Scientist: A tyrosine sits beside an acidic patch on a helix of our target, a TIGR04197 family type VII secretion effector from Lactobacillaceae.

The target is: MLKTTKSISLSGQSIVNGTQVANFSANINSDNGSSNINSNIMNQTLYDANKAEVRKDLADFNTAVYEVEDQLDAESAAETPAE

The starting 94-residue minibinder is: MSDDSEDVEEFLELLDEVEDILEELAEQGADPEAVAAARDTVAEIKDEVPENPASTRPKLKALIRLAVELRDDPEFIAAAVALIEAWQEAVKDS

Co-folded model of the target and the binder:
């Protein structure tokens, strides 16, 4: 029996005034229900001064990950129709 | 000694903060459907997370999407980010 798994890697960054403040990464796997989403602060001083903007960028990145997760879930449901 | 229930308790406290923020948004006339959906989602997560943190991910996803849709409140965004991080810690130990 063939079993396949699809995985997608996403990356993003928060940029304030042309300077990279944070990096985001995620691995999304169709075989399990959880994705690892990571963030790394590259410039603490700019983060401390711009928390609202960087946090919004992180929340937006999470939403982008969730859209990919939903697409993978929809693909899995379409491939195994009820019969 | 590290304790899994500490991570869950921190997550639950953040959910209580989110409930307070949502009540204020409702009073300020924010989108009532989005606020009501977010409050229902918080209640479901609070009921489920002590038993199985990992199973709450679909509801957490819905809550984060609602926080992003209600973009005018940086407190909700900050709480949403804190929830994401606390959720990952609570799941890490399970």
């Amino acid at each position: 029996m063939l079993k396949t798994t699809k995985s997608i890697s996403l990356s993003g960054q928060s940029i304030v005034n042309g300077t990279q403040v944070a990096n985001f990464s995620a691995n999304i796997n169709s075989d399990n229900g959880s994705s690892n989403i990571n963030s790394n602060i590259m410039n603490q001083t700019l983060y401390d001064a711009n928390k609202a903007e960087v946090r919004k960028d992180l929340a937006d990145f999470n939403t982008a990950v969730y859209e990919v997760e939903d697409q993978l879930d929809a693909e899995s449901a379409a491939e195994t129709p009820a019969e | 000694m590290s304790d899994d229930s500490e991570d869950v308790e921190e997550f639950l406290e953040l959910l209580d903060e989110v409930e307070d923020i949502l009540e204020e948004l409702a009073e300020q006339g924010a989108d009532p459907e989005a606020v009501a959906a977010a409050r229902d989602t918080v209640a479901e997560i609070k009921d489920e997370v002590p038993e199985n943190p990992a199973s709450t991910r679909p509801k957490l996803k819905a809550l984060i999407r609602l926080a992003v849709e209600l973009r005018d409140d940086p407190e909700f965004i900050a709480a949403a980010v804190a929830l994401i991080e606390a959720w990952q810690e609570a799941v890490k130990d399970s």

How do they meet?

Colleague: Binder helix 3 covers target Tyr66 and pairs with the nearby Glu69 and Asp70, while helix 4 lies along target Arg55 to Asn62. Every structure and verdict on binding here comes from computation, not measurement.

Scientist: With that binder as the template, what does I64M/Q88A do?

Colleague: Ile64 rests on target Tyr66, and Gln88 hydrogen-bonds to the backbone of target Ile37. The calculation strongly disfavors the pair. No reliable pose emerges, so either altered packing or the missing amide could be responsible.

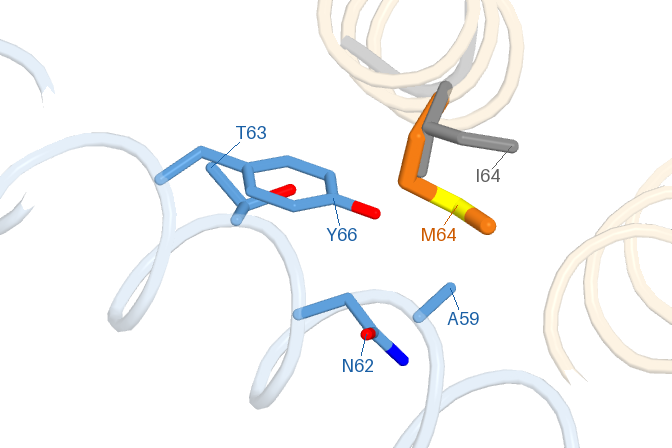
I64M is shown near target Ala59, Asn62, Thr63 and Tyr66, with the old side chain gray, the new one orange and target residues blue. Only one of the repeated predictions is pictured each time, with dashes for its possible hydrogen bonds; a bond that most other predictions lack is treated as absent in the text.

Scientist: And R57H/I77F?

Colleague: Arg57 touches target Ser34 and forms a salt bridge with Glu69; Ile77 lies against target Arg55 and Ala59. This design scores far below the template. Its placement is uncertain, with lost charge and added bulk both possible causes.

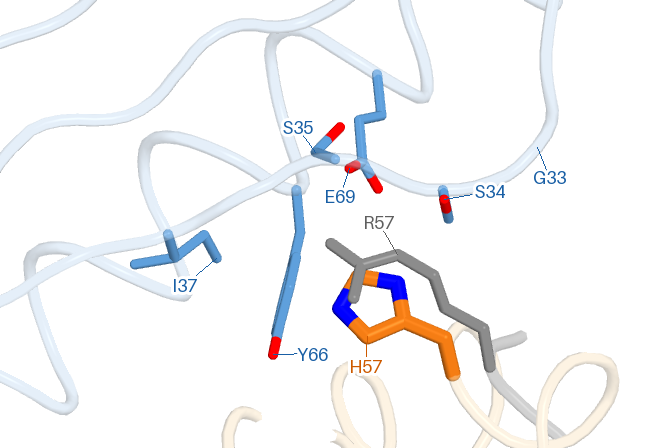
R57H is overlaid on the template's pose near target Ser34, Tyr66 and Glu69.

Scientist: What about I64Y/Q88L?

Colleague: These again replace the contacts with target Tyr66 and Ile37, and are expected to hurt badly. The complex cannot be modelled with confidence. Leucine, like alanine, cannot make glutamine's side-chain hydrogen bond, but position 64 changes both times too.

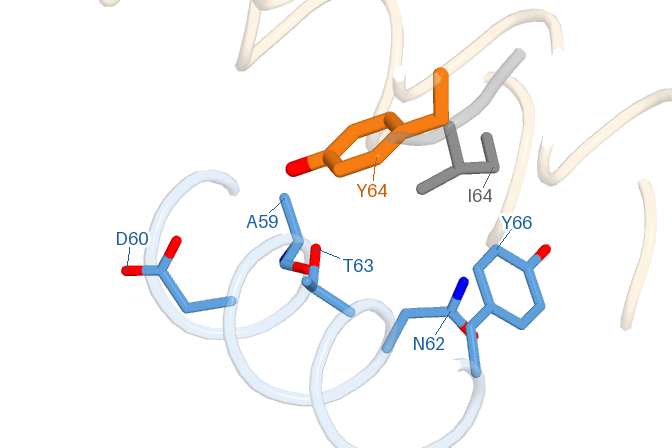
I64Y appears with target Ala59, Asn62, Thr63 and Tyr66.

Scientist: How does R65Y/I77D fare?

Colleague: Arg65 leans on target Tyr66 and pairs with Asp70, while Ile77 covers target Arg55 and Ala59. The design is heavily disfavored and has no dependable pose. Removing a salt bridge and putting charge at a packing position may both cost something.

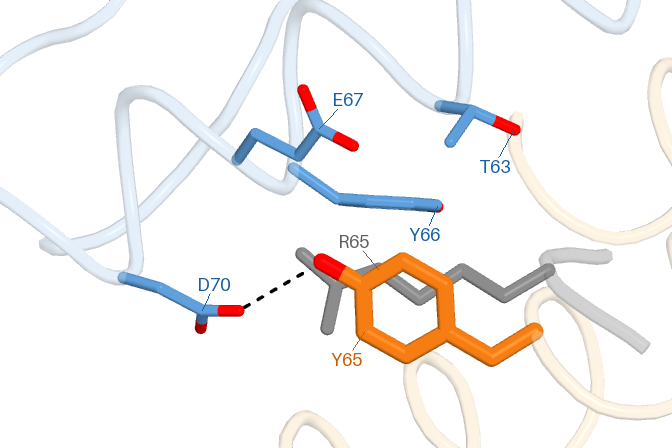
R65Y is drawn beside target Thr63, Tyr66, Glu67 and Asp70.

Scientist: What happens with Q28K/I84S?

Colleague: Gln28, in helix 1, has no lasting target contact; Ile84, in helix 4, presses against target Asn62. This scores far above the template and replaces it. Ser84 hydrogen-bonds to Asn62, and binder Arg57, Arg71 and Val81 gain contacts with target Tyr66, Asp60 and Ala59, respectively. A small hydroxyl plausibly suits the asparagine's amide better than a hydrocarbon does. Lys28 stays off the interface, though its contribution cannot be separated.

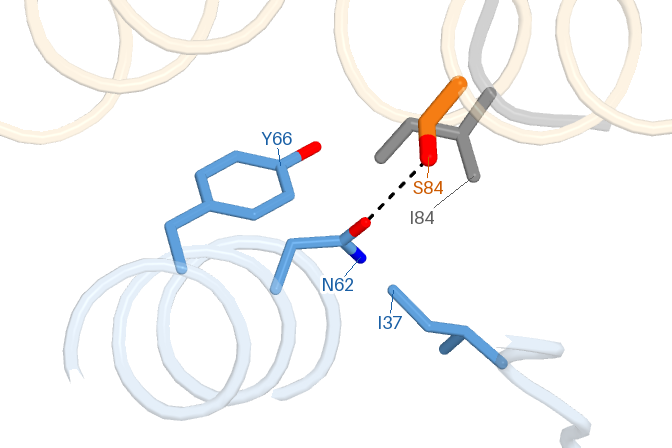
I84S is shown with target Ile37, Asn62 and Tyr66.

Scientist: On that template, what of F11L/I64M/I77V?

Colleague: Phe11, in helix 1, is outside the interface; Ile64 meets target Tyr66, and Ile77 target Arg55 and Ala59. Together they are expected to hurt greatly. Met64 adds target Ala59 and Asn62, and Val77 trades Ala59 for Lys56. Despite other gains around target Lys56, binder Arg57 leaves target Tyr66 and binder Val68 leaves target Thr63. Perhaps the longer methionine unsettles helix 3.

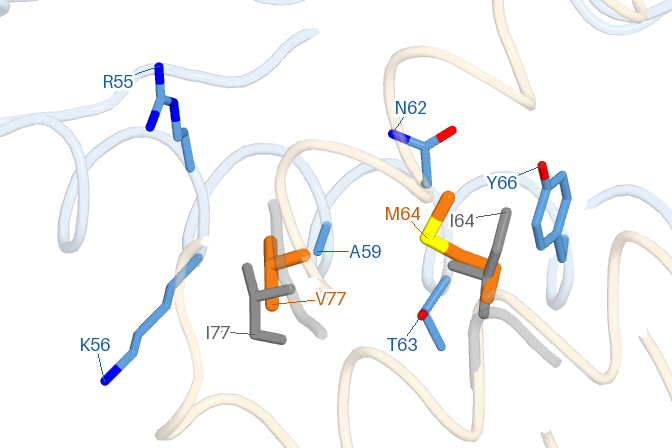
I64M/I77V appears against target Arg55, Lys56, Ala59, Asn62 and Tyr66.

Scientist: And I77V/A78S?

Colleague: Both helix 4 residues touch target Arg55, with Ile77 also reaching Ala59. The design scores below the template. Ser78 hydrogen-bonds to Arg55, but Val77 again swaps target Ala59 for Lys56, so the shorter side chain may pack less well.

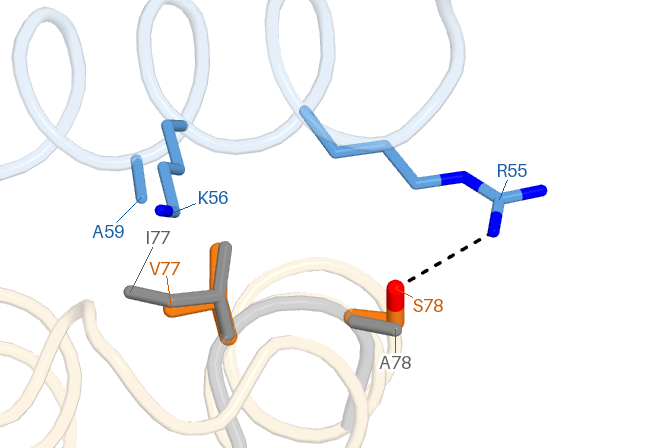
I77V/A78S is drawn with target Arg55, Lys56 and Ala59.

Scientist: What does M1S/A82D give?

Colleague: Neither Met1, at the binder's tip, nor Ala82, in helix 4, consistently touches the target. The pair is favored by the calculation and joins the template. The new residues make no steady contact either, so the contacts leave this gain unexplained.

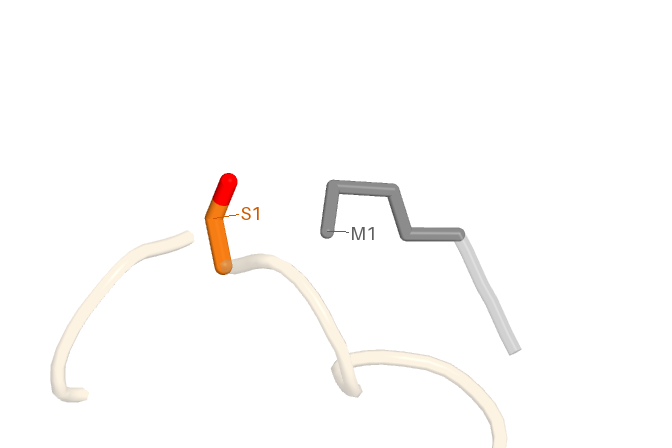
M1S is shown with the old binder overlaid on the new pose and no target residue close enough to draw.

Scientist: How about S84M/V91S?

Colleague: Ser84 hydrogen-bonds to target Asn62; Val91, further along helix 4, has no regular partner. This falls far below the template. Met84 only grazes target Asn62 and Tyr66, while binder Arg65 loses target Tyr66 and Glu67, and binder Arg71 loses target Asp60. That fits a preference for a small polar residue at 84.

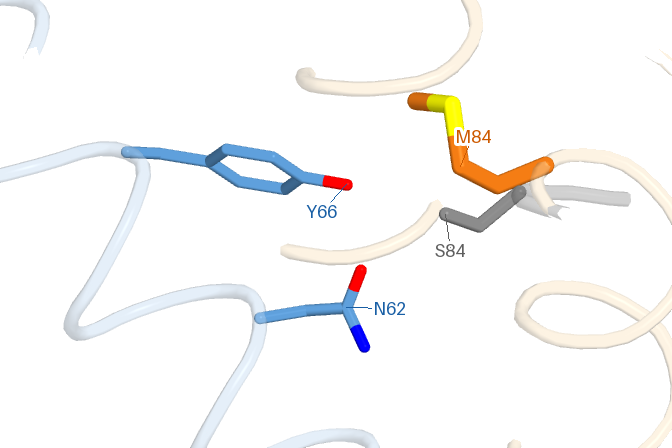
S84M appears beside target Asn62 and Tyr66.

Scientist: What comes of K61M/V68R/I77Y?

Colleague: Lys61 lies on target Tyr66 and bridges to Glu69 and Asp70. Val68 covers target Ala59 and Thr63, and Ile77 target Arg55 and Ala59. The calculation sharply disfavors the design and finds no convincing arrangement. Lost charge pairing or crowding around Ala59 could explain it.

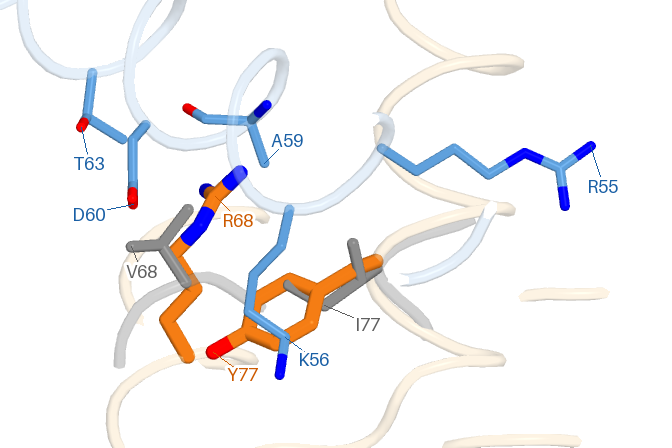
V68R/I77Y is overlaid on the template's pose near target Arg55, Ala59 and Thr63.

Scientist: And R65M/V81M?

Colleague: Arg65 now pairs with target Glu67 and Asp70 while resting on Tyr66; Val81 nestles against target Arg55, Leu58 and Ala59. These mutations are expected to hurt considerably. Met65 keeps Tyr66 without the salt bridges. Met81 shifts from target Arg55 to Asn62, and binder Ser84 loses its hydrogen bond there, suggesting intrusion as well as lost charge.

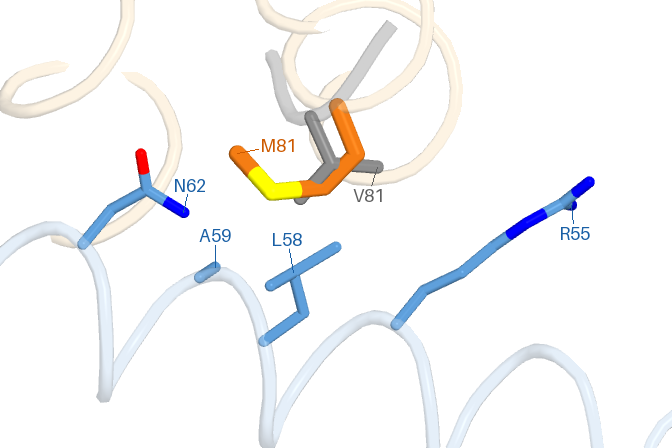
V81M is shown with target Arg55, Leu58, Ala59 and Asn62.

Scientist: Where does R57Q/R65K/V68R land?

Colleague: Both arginines join target Tyr66 and its acidic neighbors, and Val68 meets target Ala59 and Thr63. It lands far below the template, without a trustworthy pose. Lysine preserves the charge at 65, so suspicion leans toward bulky Arg68 or neutral Gln57, though neither is isolated.

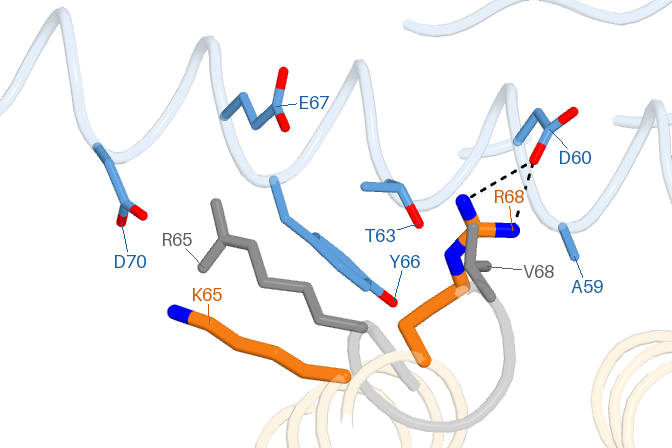
R65K/V68R appears near target Ala59, Thr63, Tyr66, Glu67 and Asp70.

Scientist: What about V68A/V81K?

Colleague: These valines flank target Ala59, with Val68 also on target Thr63 and Val81 on target Arg55 and Leu58. The pair is strongly disfavored, and its docking is unresolved. Alanine may leave a gap, while lysine would bring positive charge near Arg55.

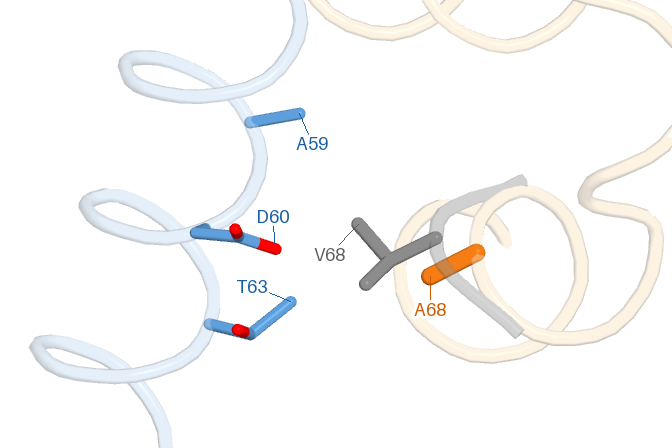
V68A is overlaid on the template's pose beside target Ala59, Asp60 and Thr63.

Scientist: How does R57H/R71P do?

Colleague: Arg57 contacts target Tyr66 and Glu69; Arg71, in a loop, touches target Lys56 and pairs with Asp60. The design scores about level with the template, which stays. His57 touches target Ser34 and hydrogen-bonds to Glu69 and the Gly33 backbone, perhaps compensating, while Pro71 has no steady partner. That makes I77F the likelier cause of the R57H/I77F result.

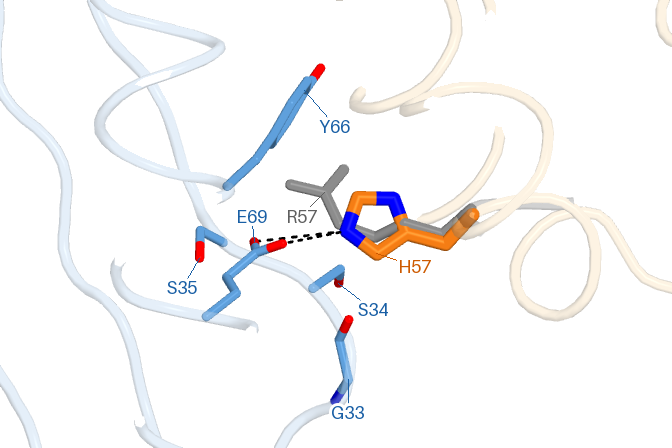
R57H is drawn with target Gly33, Ser34, Tyr66 and Glu69.

Scientist: And I77V/V81L?

Colleague: Both residues sit against target Arg55 and Ala59, with Val81 also on Leu58. The calculation disfavors the change. Leu81 keeps those partners, but Val77 loses Ala59, and binder Gln88 no longer packs against target Ile37. Even conservative changes in size seem able to disturb helix 4.

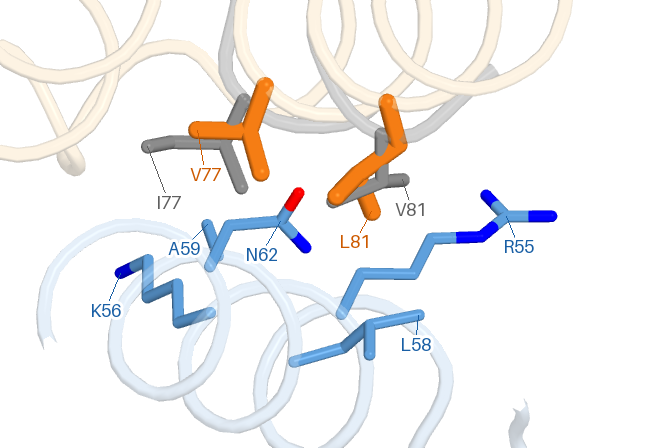
I77V/V81L is shown against target Arg55, Leu58 and Ala59.

Scientist: What does R71F/I77V do?

Colleague: Arg71 engages target Lys56 and Asp60, and Ile77 target Arg55 and Ala59. Little change is expected, and the template is kept. Phe71 makes no lasting contact, Val77 moves to target Lys56, and binder Asp72 forms a salt bridge with that lysine. The new bridge may offset the losses; valine at 77 is evidently tolerable in some settings.

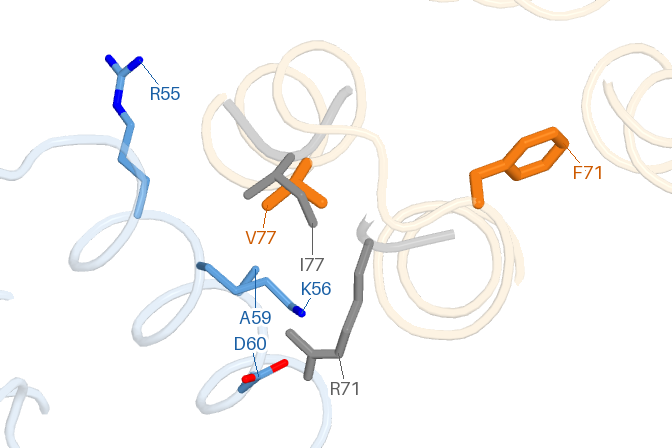
R71F/I77V appears with target Arg55, Lys56, Ala59 and Asp60.

Scientist: How about K61I/Q88E?

Colleague: Lys61 meets target Tyr66, Glu69 and Asp70, while Gln88 touches target Ile37 and bonds to its backbone. This scores far below the template, with no settled pose. Isoleucine cannot form salt bridges and charged glutamate cannot donate a hydrogen bond; either might matter.

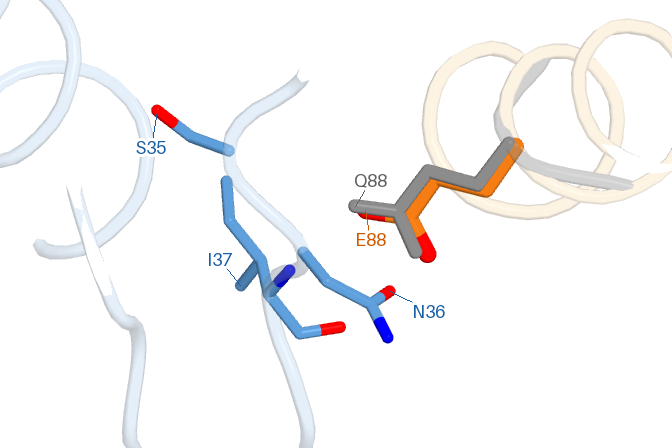
Q88E is overlaid on the template's pose near target Ser35, Asn36 and Ile37.

Scientist: And A30T/P74D/A78S?

Colleague: Ala30, in a loop, and Pro74, in helix 4, lack steady contacts; Ala78 touches target Arg55. The mutations are expected to help, and this becomes the template. Asp74 rests on target Ala52 and pairs with Lys56. Ser78 hydrogen-bonds to target Arg55, which gains a salt bridge with binder Asp82 and loses contact with binder Ile77. Thr30 stays off the interface. Polar partners for the target's basic residues probably explain the gain, though A78S also appears in a disfavored design and cannot take the credit alone.

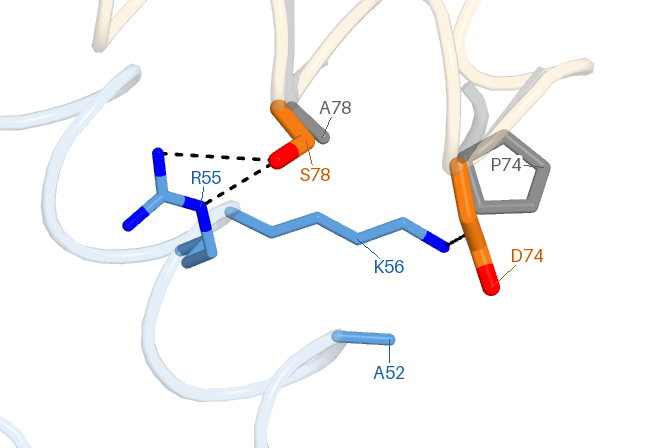
P74D/A78S is drawn beside target Ala52, Arg55 and Lys56.

Scientist: Which design is best overall?

Colleague: That one, carrying M1S/Q28K/A30T/P74D/A78S/A82D/I84S. It scores far above the start, with a confidently predicted interface.

Its sequence is: SSDDSEDVEEFLELLDEVEDILEELAEKGTDPEAVAAARDTVAEIKDEVPENPASTRPKLKALIRLAVELRDDDEFISAAVDLSEAWQEAVKDS

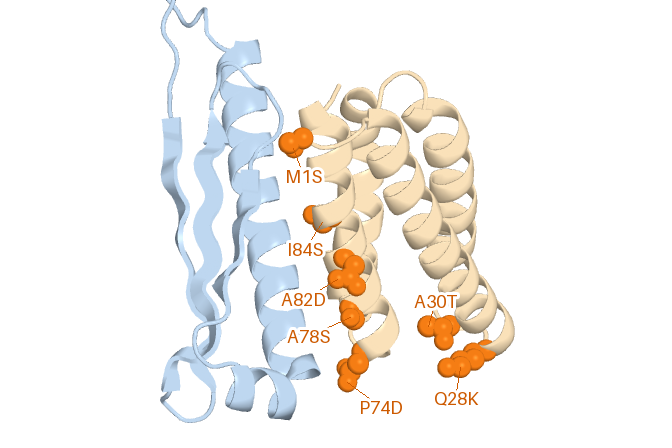
The final complex shows the target in pale blue, the binder in pale orange and side chains that differ from the start as orange spheres.

Scientist: So what does this target want from a binder?

Colleague: The predictions favor long, positive side chains at binder positions 61 and 65, lying on target Tyr66 and pairing with its acidic neighbors. Binder Arg57 does likewise, although it and Arg71 appear more replaceable. Compact, branched hydrocarbons suit binder positions 64, 68, 77 and 81, along the target helix from Arg55 to Tyr66.

Around that packing, they favor matched polar groups: Ser84 for target Asn62, Gln88 for the backbone of target Ile37, and Asp74, Ser78 and Asp82 for target Arg55 and Lys56. They disfavor designs that neutralize 61 or 65, put bulk or charge at the packing positions, place a large hydrophobic residue at 84, or replace Gln88. Since the mutations come in groups, each single-position preference remains an inference.